Biochemist: The target is a bacterial pseudouridine synthase: MARYRYLLFHKPHNVLCQFSDGTADDRGPSPSPDSDQQNPRPTLQDYIPVKSVYPVGRLDRDSEGLLLLTNHGQVQHRIIHPRFGHSRTYWVQVEGIPDAAALAQLQRGVTIKDYRTKPAQVHRLDREPDLPPRTPPIRFRKAIPTCWLALTLQEGRNRQVRRMTAAVGFPTLRLVRVALELHSLRPPLRLTLEGLQPGQWRDLTVSEQQRLVSQVFGSHRP

The starting binder is a nanobody, numbered sequentially along its chain: QVQLVESGGGLVQAGGSLRLSCAASGFTDNTDFVAWFRRAPGKEREFVAAIFWYNGNTFYTDSVKGRFTISRDHAKNTVSLQMNSLRPEDTAVYYCAAQEDAGRRRDEEDYDYWGQGTRVTVSA

A model of the two together, with the target as the first chain:
């Protein structure tokens, strides 16, 4: 008997991080009263045929990258809730080239809205990362260089990376979540985009599933 | 639903000063950049200055650095542009704009709300 499912998905740009308009009974060509008569925006339902799984954390529609999905509510909760301290790594293409002062500010924390962000790991990537091209390509300005940063956060407030980089003067042009890392037990478990092209998904392997469950429940604190 | 109203424009001689003000009906908790753009006669609208609403960080186009100062007042929901050492090439209609989704500060298409503009004329 199948019990729990754990999926990794490489979310493409412009895919809404939800399965439907919120109704499980929506069938046929008229899904909701507010249906867009133009071209409906793609959702997870267009890519993931597995039923009754839910995102473990969300990605913005205009963000790309790694999304974990499960029907295991306690796993979802313990990964999402910041008290459990799991980290996410993003690769971020920014407009301009941040100097050492801007990087230090991102590392120490930045005031966004009514919140000062927690300390983060931030560094500039030495070369363009190995990622498929975005479709559609980013909008860029010829006269302004771009570069890539790696940011590792233990939190995920609404549009947080985008607001952080904008606040220090280097707006985000492309944002890709590339890793989820669980640190409760050694060695840590790192889930990545390896082997997944945009729009592709897979189940965790048996070994990955066992390690995920151990990492999530191996801590004695709730 | 943010409404922006500019004021403080006028006629001034070269070397003079003006202070522009942008009053908002209410900058939201999601307001990121507030900026001034300008359109000179016969030209495209161009970026002048921006301030990140939450931390007060400021950014300027090169031609105005050292002469213009953008500032904000949270209590009054206003953003101001102090313009000193004005030159005839600063003659333009000046527009206040506000951005909610932390985009490019220099790109007018990344701004969600716009005022109607205030005219600044700098005579030789």
């Amino acid at each position: 008997m199948a019990r729990y499912r754990y999926l990794l998905f490489h979310k493409p740009h412009n895919v809404l991080c939800q399965f439907s308009d919120g109704t499980a009974d929506d069938r046929g060509p008229s899904p909701s009263p507010d249906s867009d008569q133009q071209n409906p925006r793609p959702t997870l339902q267009d890519y993931i045929p597995v039923k009754s799984v839910y995102p473990v954390g969300r990605l913005d529609r205009d963000s790309e990258g790694l999304l974990l999905l499960t029907n295991h509510g306690q796993v979802q909760h313990r990964i999402i809730h910041p008290r459990f301290g799991h980290s996410r790594t993003y690769w971020v293409q920014v407009e301009g080239i941040p100097d050492a002062a801007a990087l230090a500010q991102l590392q120490r924390g930045v005031t966004i809205k009514d919140y000062r962000t927690k300390p983060a790991q931030v560094h500039r990537l030495d070369r363009e990362p190995d990622l498929p091209p975005r479709t559609p390509p980013i909008r860029f300005r010829k006269a302004i260089p771009t570069c890539w940063l790696a940011l590792t956060l233990q939190e995920g407030r609404n549009r947080q990376v985008r607001r952080m980089t904008a606040a220090v003067g280097f707006p985000t042009l492309r944002l890709v979540r590339v890793a989820l890392e669980l640190h409760s037990l050694r060695p840590p478990l790192r889930l990545t985009l390896e082997g997944l092209q945009p729009g592709q998904w897979r189940d965790l392997t048996v070994s990955e599933q066992q390690r995920l469950v151990s990492q999530v429940f191996g801590s004695h604190r709730p | 639903q943010v409404q922006l109203v500019e004021s403080g424009g006028g006629l001034v001689q070269a070397g003079g000063s003006l202070r522009l003000s942008c009053a908002a009906s209410g900058f939201t908790d999601n307001t990121d950049f507030v900026a001034w753009f300008r359109r000179a006669p016969g030209k495209e609208r161009e970026f002048v200055a921006a301030i990140f609403w939450y931390n007060g960080n400021t950014f300027y186009t090169d031609s105005v650095k050292g002469r213009f100062t953008i500032s904000r007042d949270h209590a009054k929901n206003t953003v101001s542009l102090q313009m000193n050492s004005l030159r005839p090439e600063d003659t333009a209609v000046y527009y206040c704009a506000a951005q909610e989704d932390a985009g490019r500060r220099r790109d007018e298409e990344d701004y969600d709300y716009w005022g109607q503009g205030t005219r600044v004329t700098v005579s030789a």

How does it sit?

Structural biologist: Every structure and outcome here is a computational prediction, and none comes from an assay. In CDR1, D32 forms a salt bridge with target R163. CDR2 lies against target A167, V168 and G169, where a helix ends. CDR3 stretches from that helix to a basic target loop, meeting R139 and R141 with acidic side chains.

Biochemist: Binder F33 in CDR1 rests on target A166, while N55 in CDR2 grazes target V110, T111 and A167. Would you expect F33I with N55S to help engagement?

Structural biologist: No, predicted engagement is about the same, so the start remains our baseline. I33 has no steady contact and S55 only brushes target T111. New contacts elsewhere, including binder F52 against target A166, may compensate.

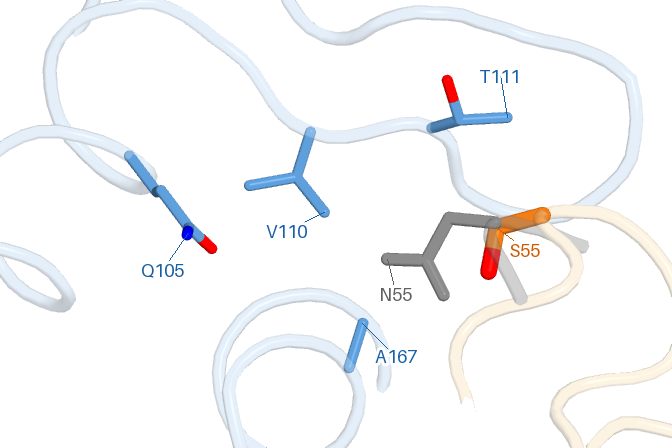
N55S near target Q105, V110, T111 and A167, with the old side chain gray, the new one orange and target residues blue. Only one of the repeated predictions is pictured each time, with dashes for its possible hydrogen bonds; the discussion ignores those that don't recur across predictions.

Biochemist: In CDR2, F52 lies against target A167 and N57 hydrogen-bonds to that residue's backbone. CDR3's G103 skims target P171. Would dropping the design with F52N, N57I and G103W mean missing a better binder?

Structural biologist: No, drop it; predicted binding declines sharply. No reliable pose emerges, but removing both an aromatic ring and a hydrogen bond may undermine the hold on the helix end.

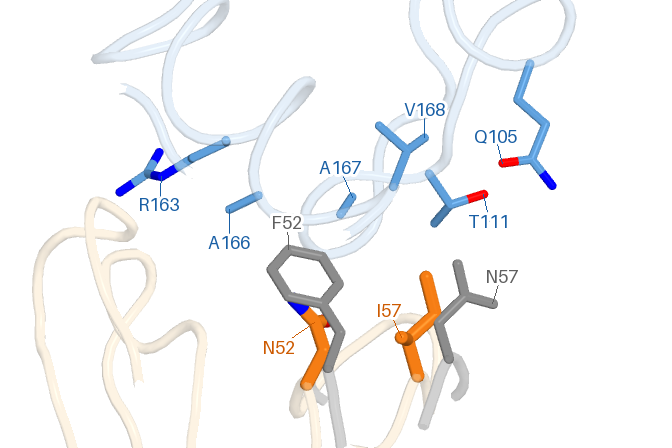
N57I and F52N near target R163, A166, A167 and V168.

Biochemist: CDR2's F59 covers target V168 and G169, and CDR3's R106 sits near the similarly charged target R141. F59V with R106E: keep or toss?

Structural biologist: Toss; modelled binding is far worse, with no dependable pose. The charge reversal looks reasonable, so I suspect valine is too short to replace the ring, though neither edit is isolated.

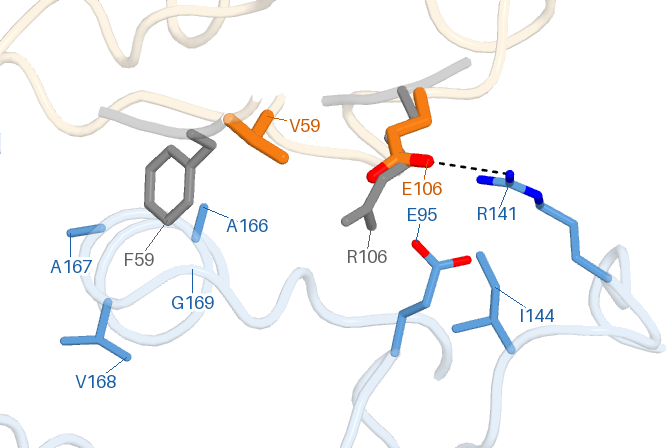
R106E and F59V with target E95, R141, V168 and G169.

Biochemist: Binder N55 makes only glancing contact, while CDR3's D107 bridges to target R139 and R141, close to the target's acidic E95. Is N55Y with D107M predicted to strengthen or weaken binding?

Structural biologist: To weaken it greatly. The placement is uncertain, so the cause is too: tyrosine may crowd the CDR2 edge, and methionine cannot form those salt bridges.

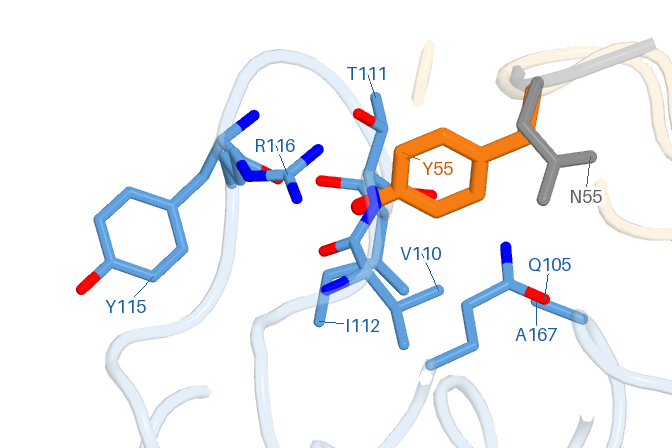
N55Y laid onto the earlier design's pose, near target V110, T111, I112 and A167.

Biochemist: CDR1's T31 has no steady contact. In CDR3, A102 touches target R162 and R163, and R105 hydrogen-bonds to the backbone of target G169. True or false: T31I, A102I and R105I together bind less tightly than the baseline.

Structural biologist: False; this design is predicted to bind more tightly and becomes the baseline. I102 spans target R159, R162, R163 and A166, while I105 covers target G169 and P171. I31 still lacks a steady partner, so the gain probably comes from CDR3. Arginine stems and proline rings offer nonpolar surface that suits isoleucine.

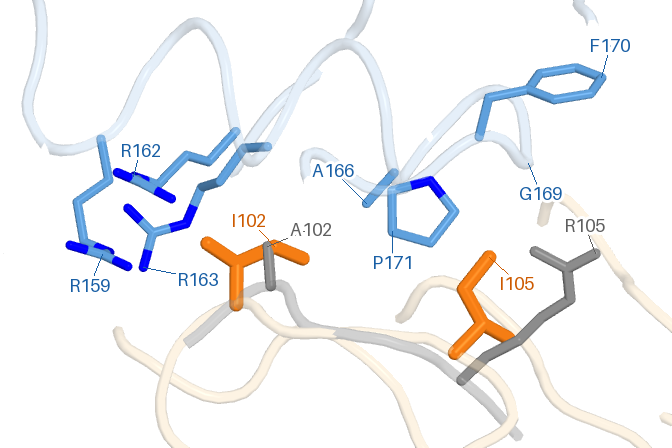
A102I and R105I with target R159, R162, R163, A166, G169 and P171.

Biochemist: Alongside I102 on that patch, binder R104 hydrogen-bonds to target R139's backbone and lies against target P171 and L173. Binder R106 brushes target R141 and G169. How do I102W, R104L and R106D alter recognition?

Structural biologist: Predicted recognition worsens greatly, leaving no trustworthy pose. Tryptophan may be too bulky, and leucine lacks arginine's reach and side-chain hydrogen bonding.

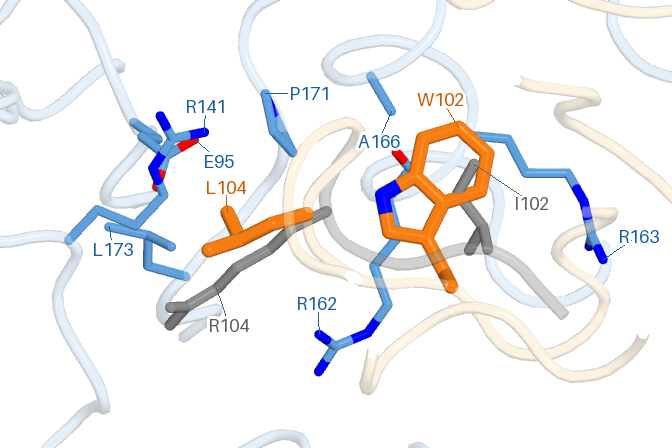
I102W and R104L laid onto the earlier design's pose, near target R162, R163, P171 and L173.

Biochemist: Binder F52 now touches target I112 and A167, I102 covers the arginine patch, and R106 remains peripheral. Should F52H, I102T and R106L help engagement?

Structural biologist: No, they should hinder it severely. No clear arrangement is predicted, but histidine and threonine bring polarity to two packing positions, which may be the cost.

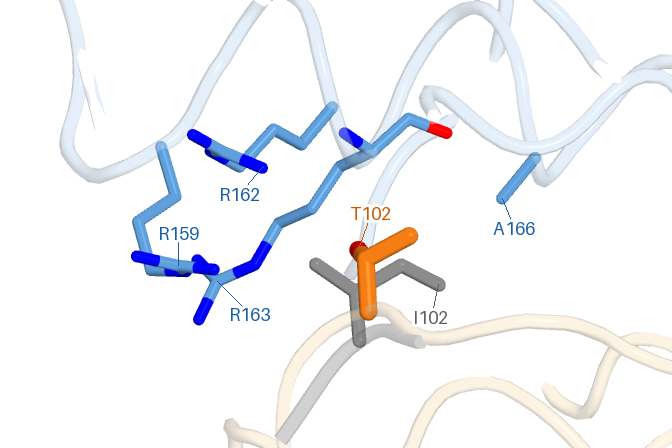
I102T with target R159, R162, R163 and A166.

Biochemist: I102D and R104S replace the binder residues against the target's arginine patch and R139 backbone. If I drop that design, do I miss a better binder?

Structural biologist: No; computed binding falls steeply, and the pose is unresolved. Aspartate complements the arginines' charge, but perhaps that cannot repay the packing lost by shortening both side chains.

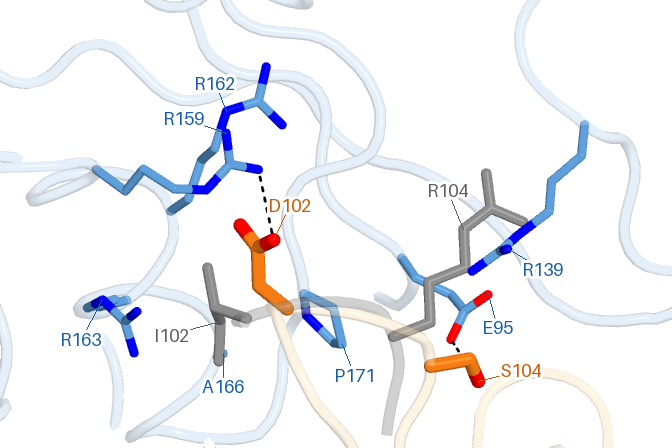
R104S and I102D with target R139, R159, R162, R163 and P171.

Biochemist: CDR1's D29 makes a backbone hydrogen bond to target K113, and binder F59 still covers target V168 and G169. D29W with F59Y: keep or toss?

Structural biologist: Toss; predicted binding is much worse. The pose shifts, with Y59 on target G169 and P171 and W29 only grazing target K113. Some contacts appear, but binder D32 loses its packing against target R163, and F52 and Y54 leave target I112. Those losses may outweigh the gains.

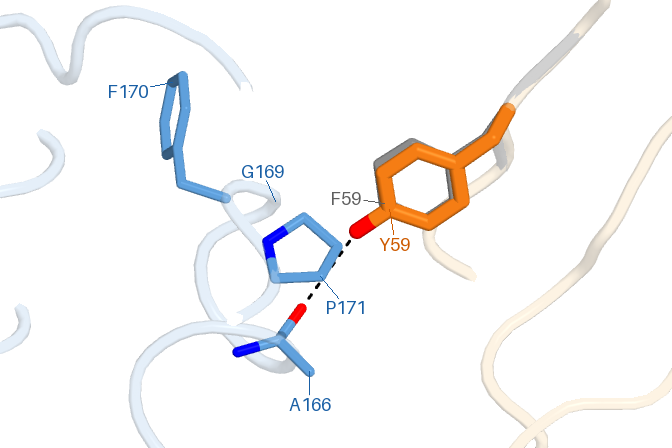
F59Y near target A166, G169, F170 and P171, with the old binder laid onto the new pose.

Biochemist: In CDR3, R106 hardly reaches target R141 and G169, while D110 forms a salt bridge with target R139. Is R106D with D110E predicted to strengthen or weaken binding?

Structural biologist: To strengthen it, so both edits join the baseline. In a shifted pose, D106 pairs with target R139 and rests against R141, despite target E95 nearby, while E110 has no steady contact. Binder N55 and N57 gain hydrogen bonds to the target backbone at A167 and A166, respectively. Acid plausibly suits this basic loop, although it did not rescue the earlier combinations containing R106D or R106E.

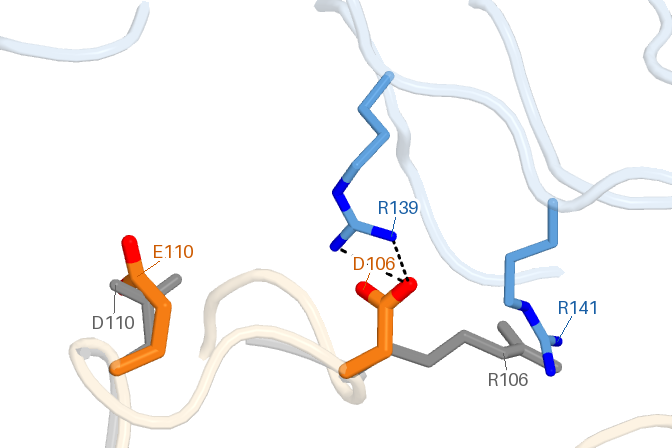
R106D and D110E near target R139 and R141, with the old binder laid onto the new pose.

Biochemist: Binder N55 now bonds to target A167, I102 lies on the arginine patch with a backbone bond to target R159, and R104 holds target R139 and L173. True or false: N55G, I102D and R104E loosen binding relative to the baseline.

Structural biologist: True; predicted binding is far weaker, without a credible pose. All three contacting side chains change, and added negative charge apparently cannot substitute for their fit.

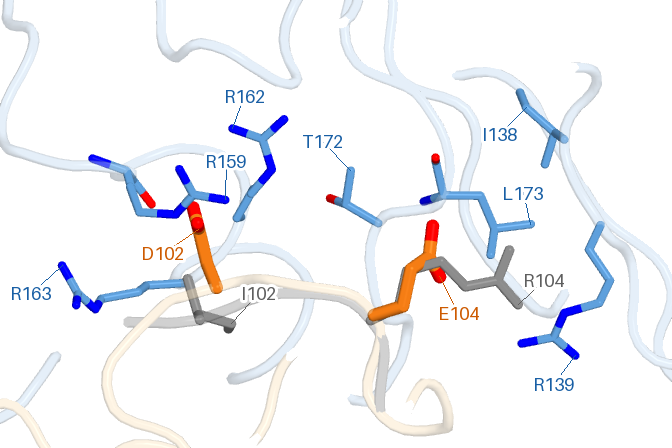
I102D and R104E laid onto the earlier design's pose, near target R139, R159, R162, R163 and L173.

Biochemist: Binder D29 bonds to target K113, F59 rests on target G169 and P171, and I102 meets the three arginines. How do D29T, F59I and I102V alter recognition?

Structural biologist: Modelled recognition becomes much worse. T29 loses its steady contact, I59 scarcely reaches target G169, and V102 touches target R162, R163 and A166 but misses R159. Binder D106 also loses its salt bridge. The interface seems to thin in several places at once.

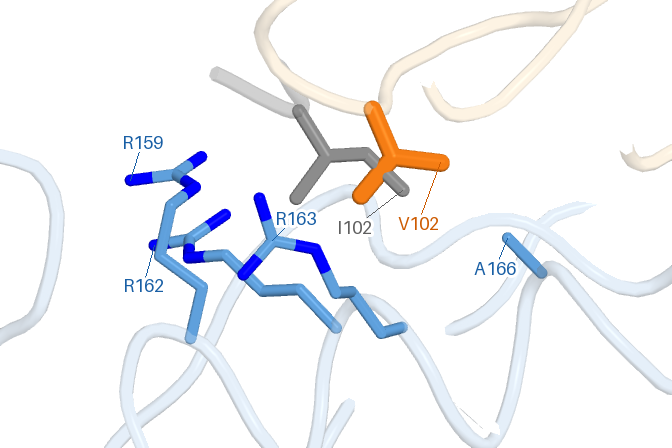
I102V with target R159, R162, R163 and A166.

Biochemist: N55F and F59Y change the binder residues on target A167's backbone and on target G169 and P171. Would you expect them to help?

Structural biologist: No, they should hinder engagement badly, and no convincing pose emerges. Phenylalanine cannot make asparagine's side-chain hydrogen bond. Both designs containing F59Y fare poorly, though it never appears alone.

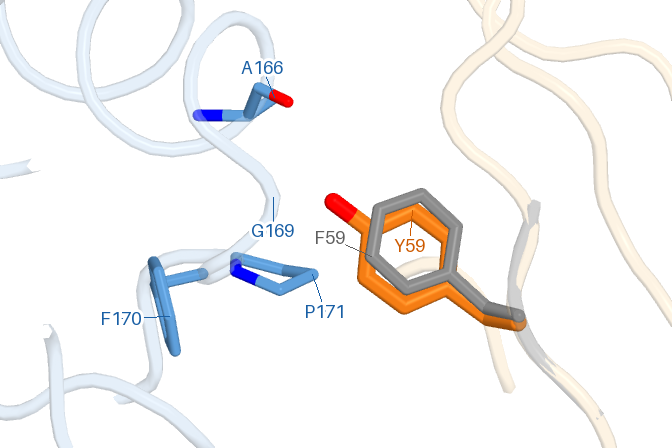
F59Y laid onto the earlier design's pose, near target A166, G169, F170 and P171.

Biochemist: Binder N57 bonds to the backbone of target A166 and A167, and D107 pairs with target R139. Would dropping N57Q with D107I mean missing a better binder?

Structural biologist: Yes, keep it; it is predicted to bind better and becomes the baseline. Q57 settles against target G169, I107 against target R139, and binder F52 gains contact with target R163. Packing may outweigh the lost polar contacts, which include D106's salt bridge. Binder R104 also no longer has its charge close to target R139.

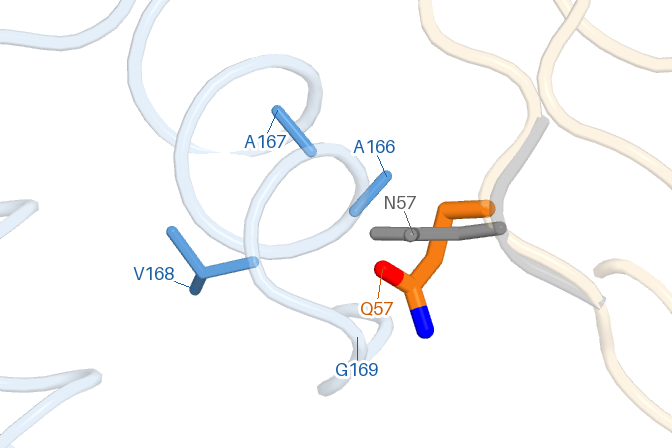
N57Q with target A166, A167, V168 and G169.

Biochemist: Binder D32 forms its salt bridge with target R163, and I102 contacts target R159, R162 and R163. D32Q with I102E: keep or toss?

Structural biologist: Toss; expected binding worsens greatly, with no settled pose. Neutralising D32 removes a charge pair, and glutamate may replace isoleucine's packing poorly.

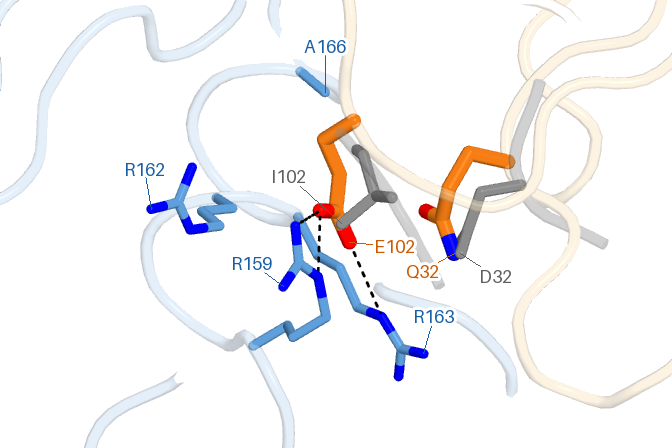
I102E and D32Q with target R159, R162, R163 and A166.

Biochemist: Which design is best overall?

Structural biologist: The one carrying T31I, N57Q, A102I, R105I, R106D, D107I and D110E. It has a confidently modelled interface and is predicted to bind far better than the start: QVQLVESGGGLVQAGGSLRLSCAASGFTDNIDFVAWFRRAPGKEREFVAAIFWYNGQTFYTDSVKGRFTISRDHAKNTVSLQMNSLRPEDTAVYYCAAQEDIGRIDIEEEYDYWGQGTRVTVSA

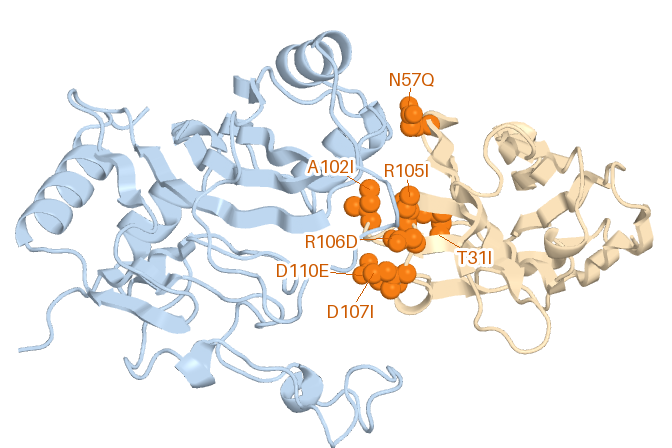
The whole final complex, with the target pale blue, the binder pale orange and side chains that differ from the start as orange spheres.

Biochemist: What does this target want from a binder?

Structural biologist: The predictions favor nonpolar packing, even against basic surfaces: binder I102 on target R159, R162 and R163, I105 on target P171, and I107 on target R139. They favor phenylalanines at binder 52 and 59 around the helix end, with N55 bonding to target A167's backbone and Q57 against target G169. Binder R104 supplies the reach to target R139's backbone and L173. Acids fit selectively, with binder D32 and D101 pairing with target R163, and D106 beside target R141.

They disfavor acidic, polar or very bulky residues at binder 102, aromatics at 55, and replacing F52, F59 or R104. Because the edits always come in groups, each of these preferences remains an inference.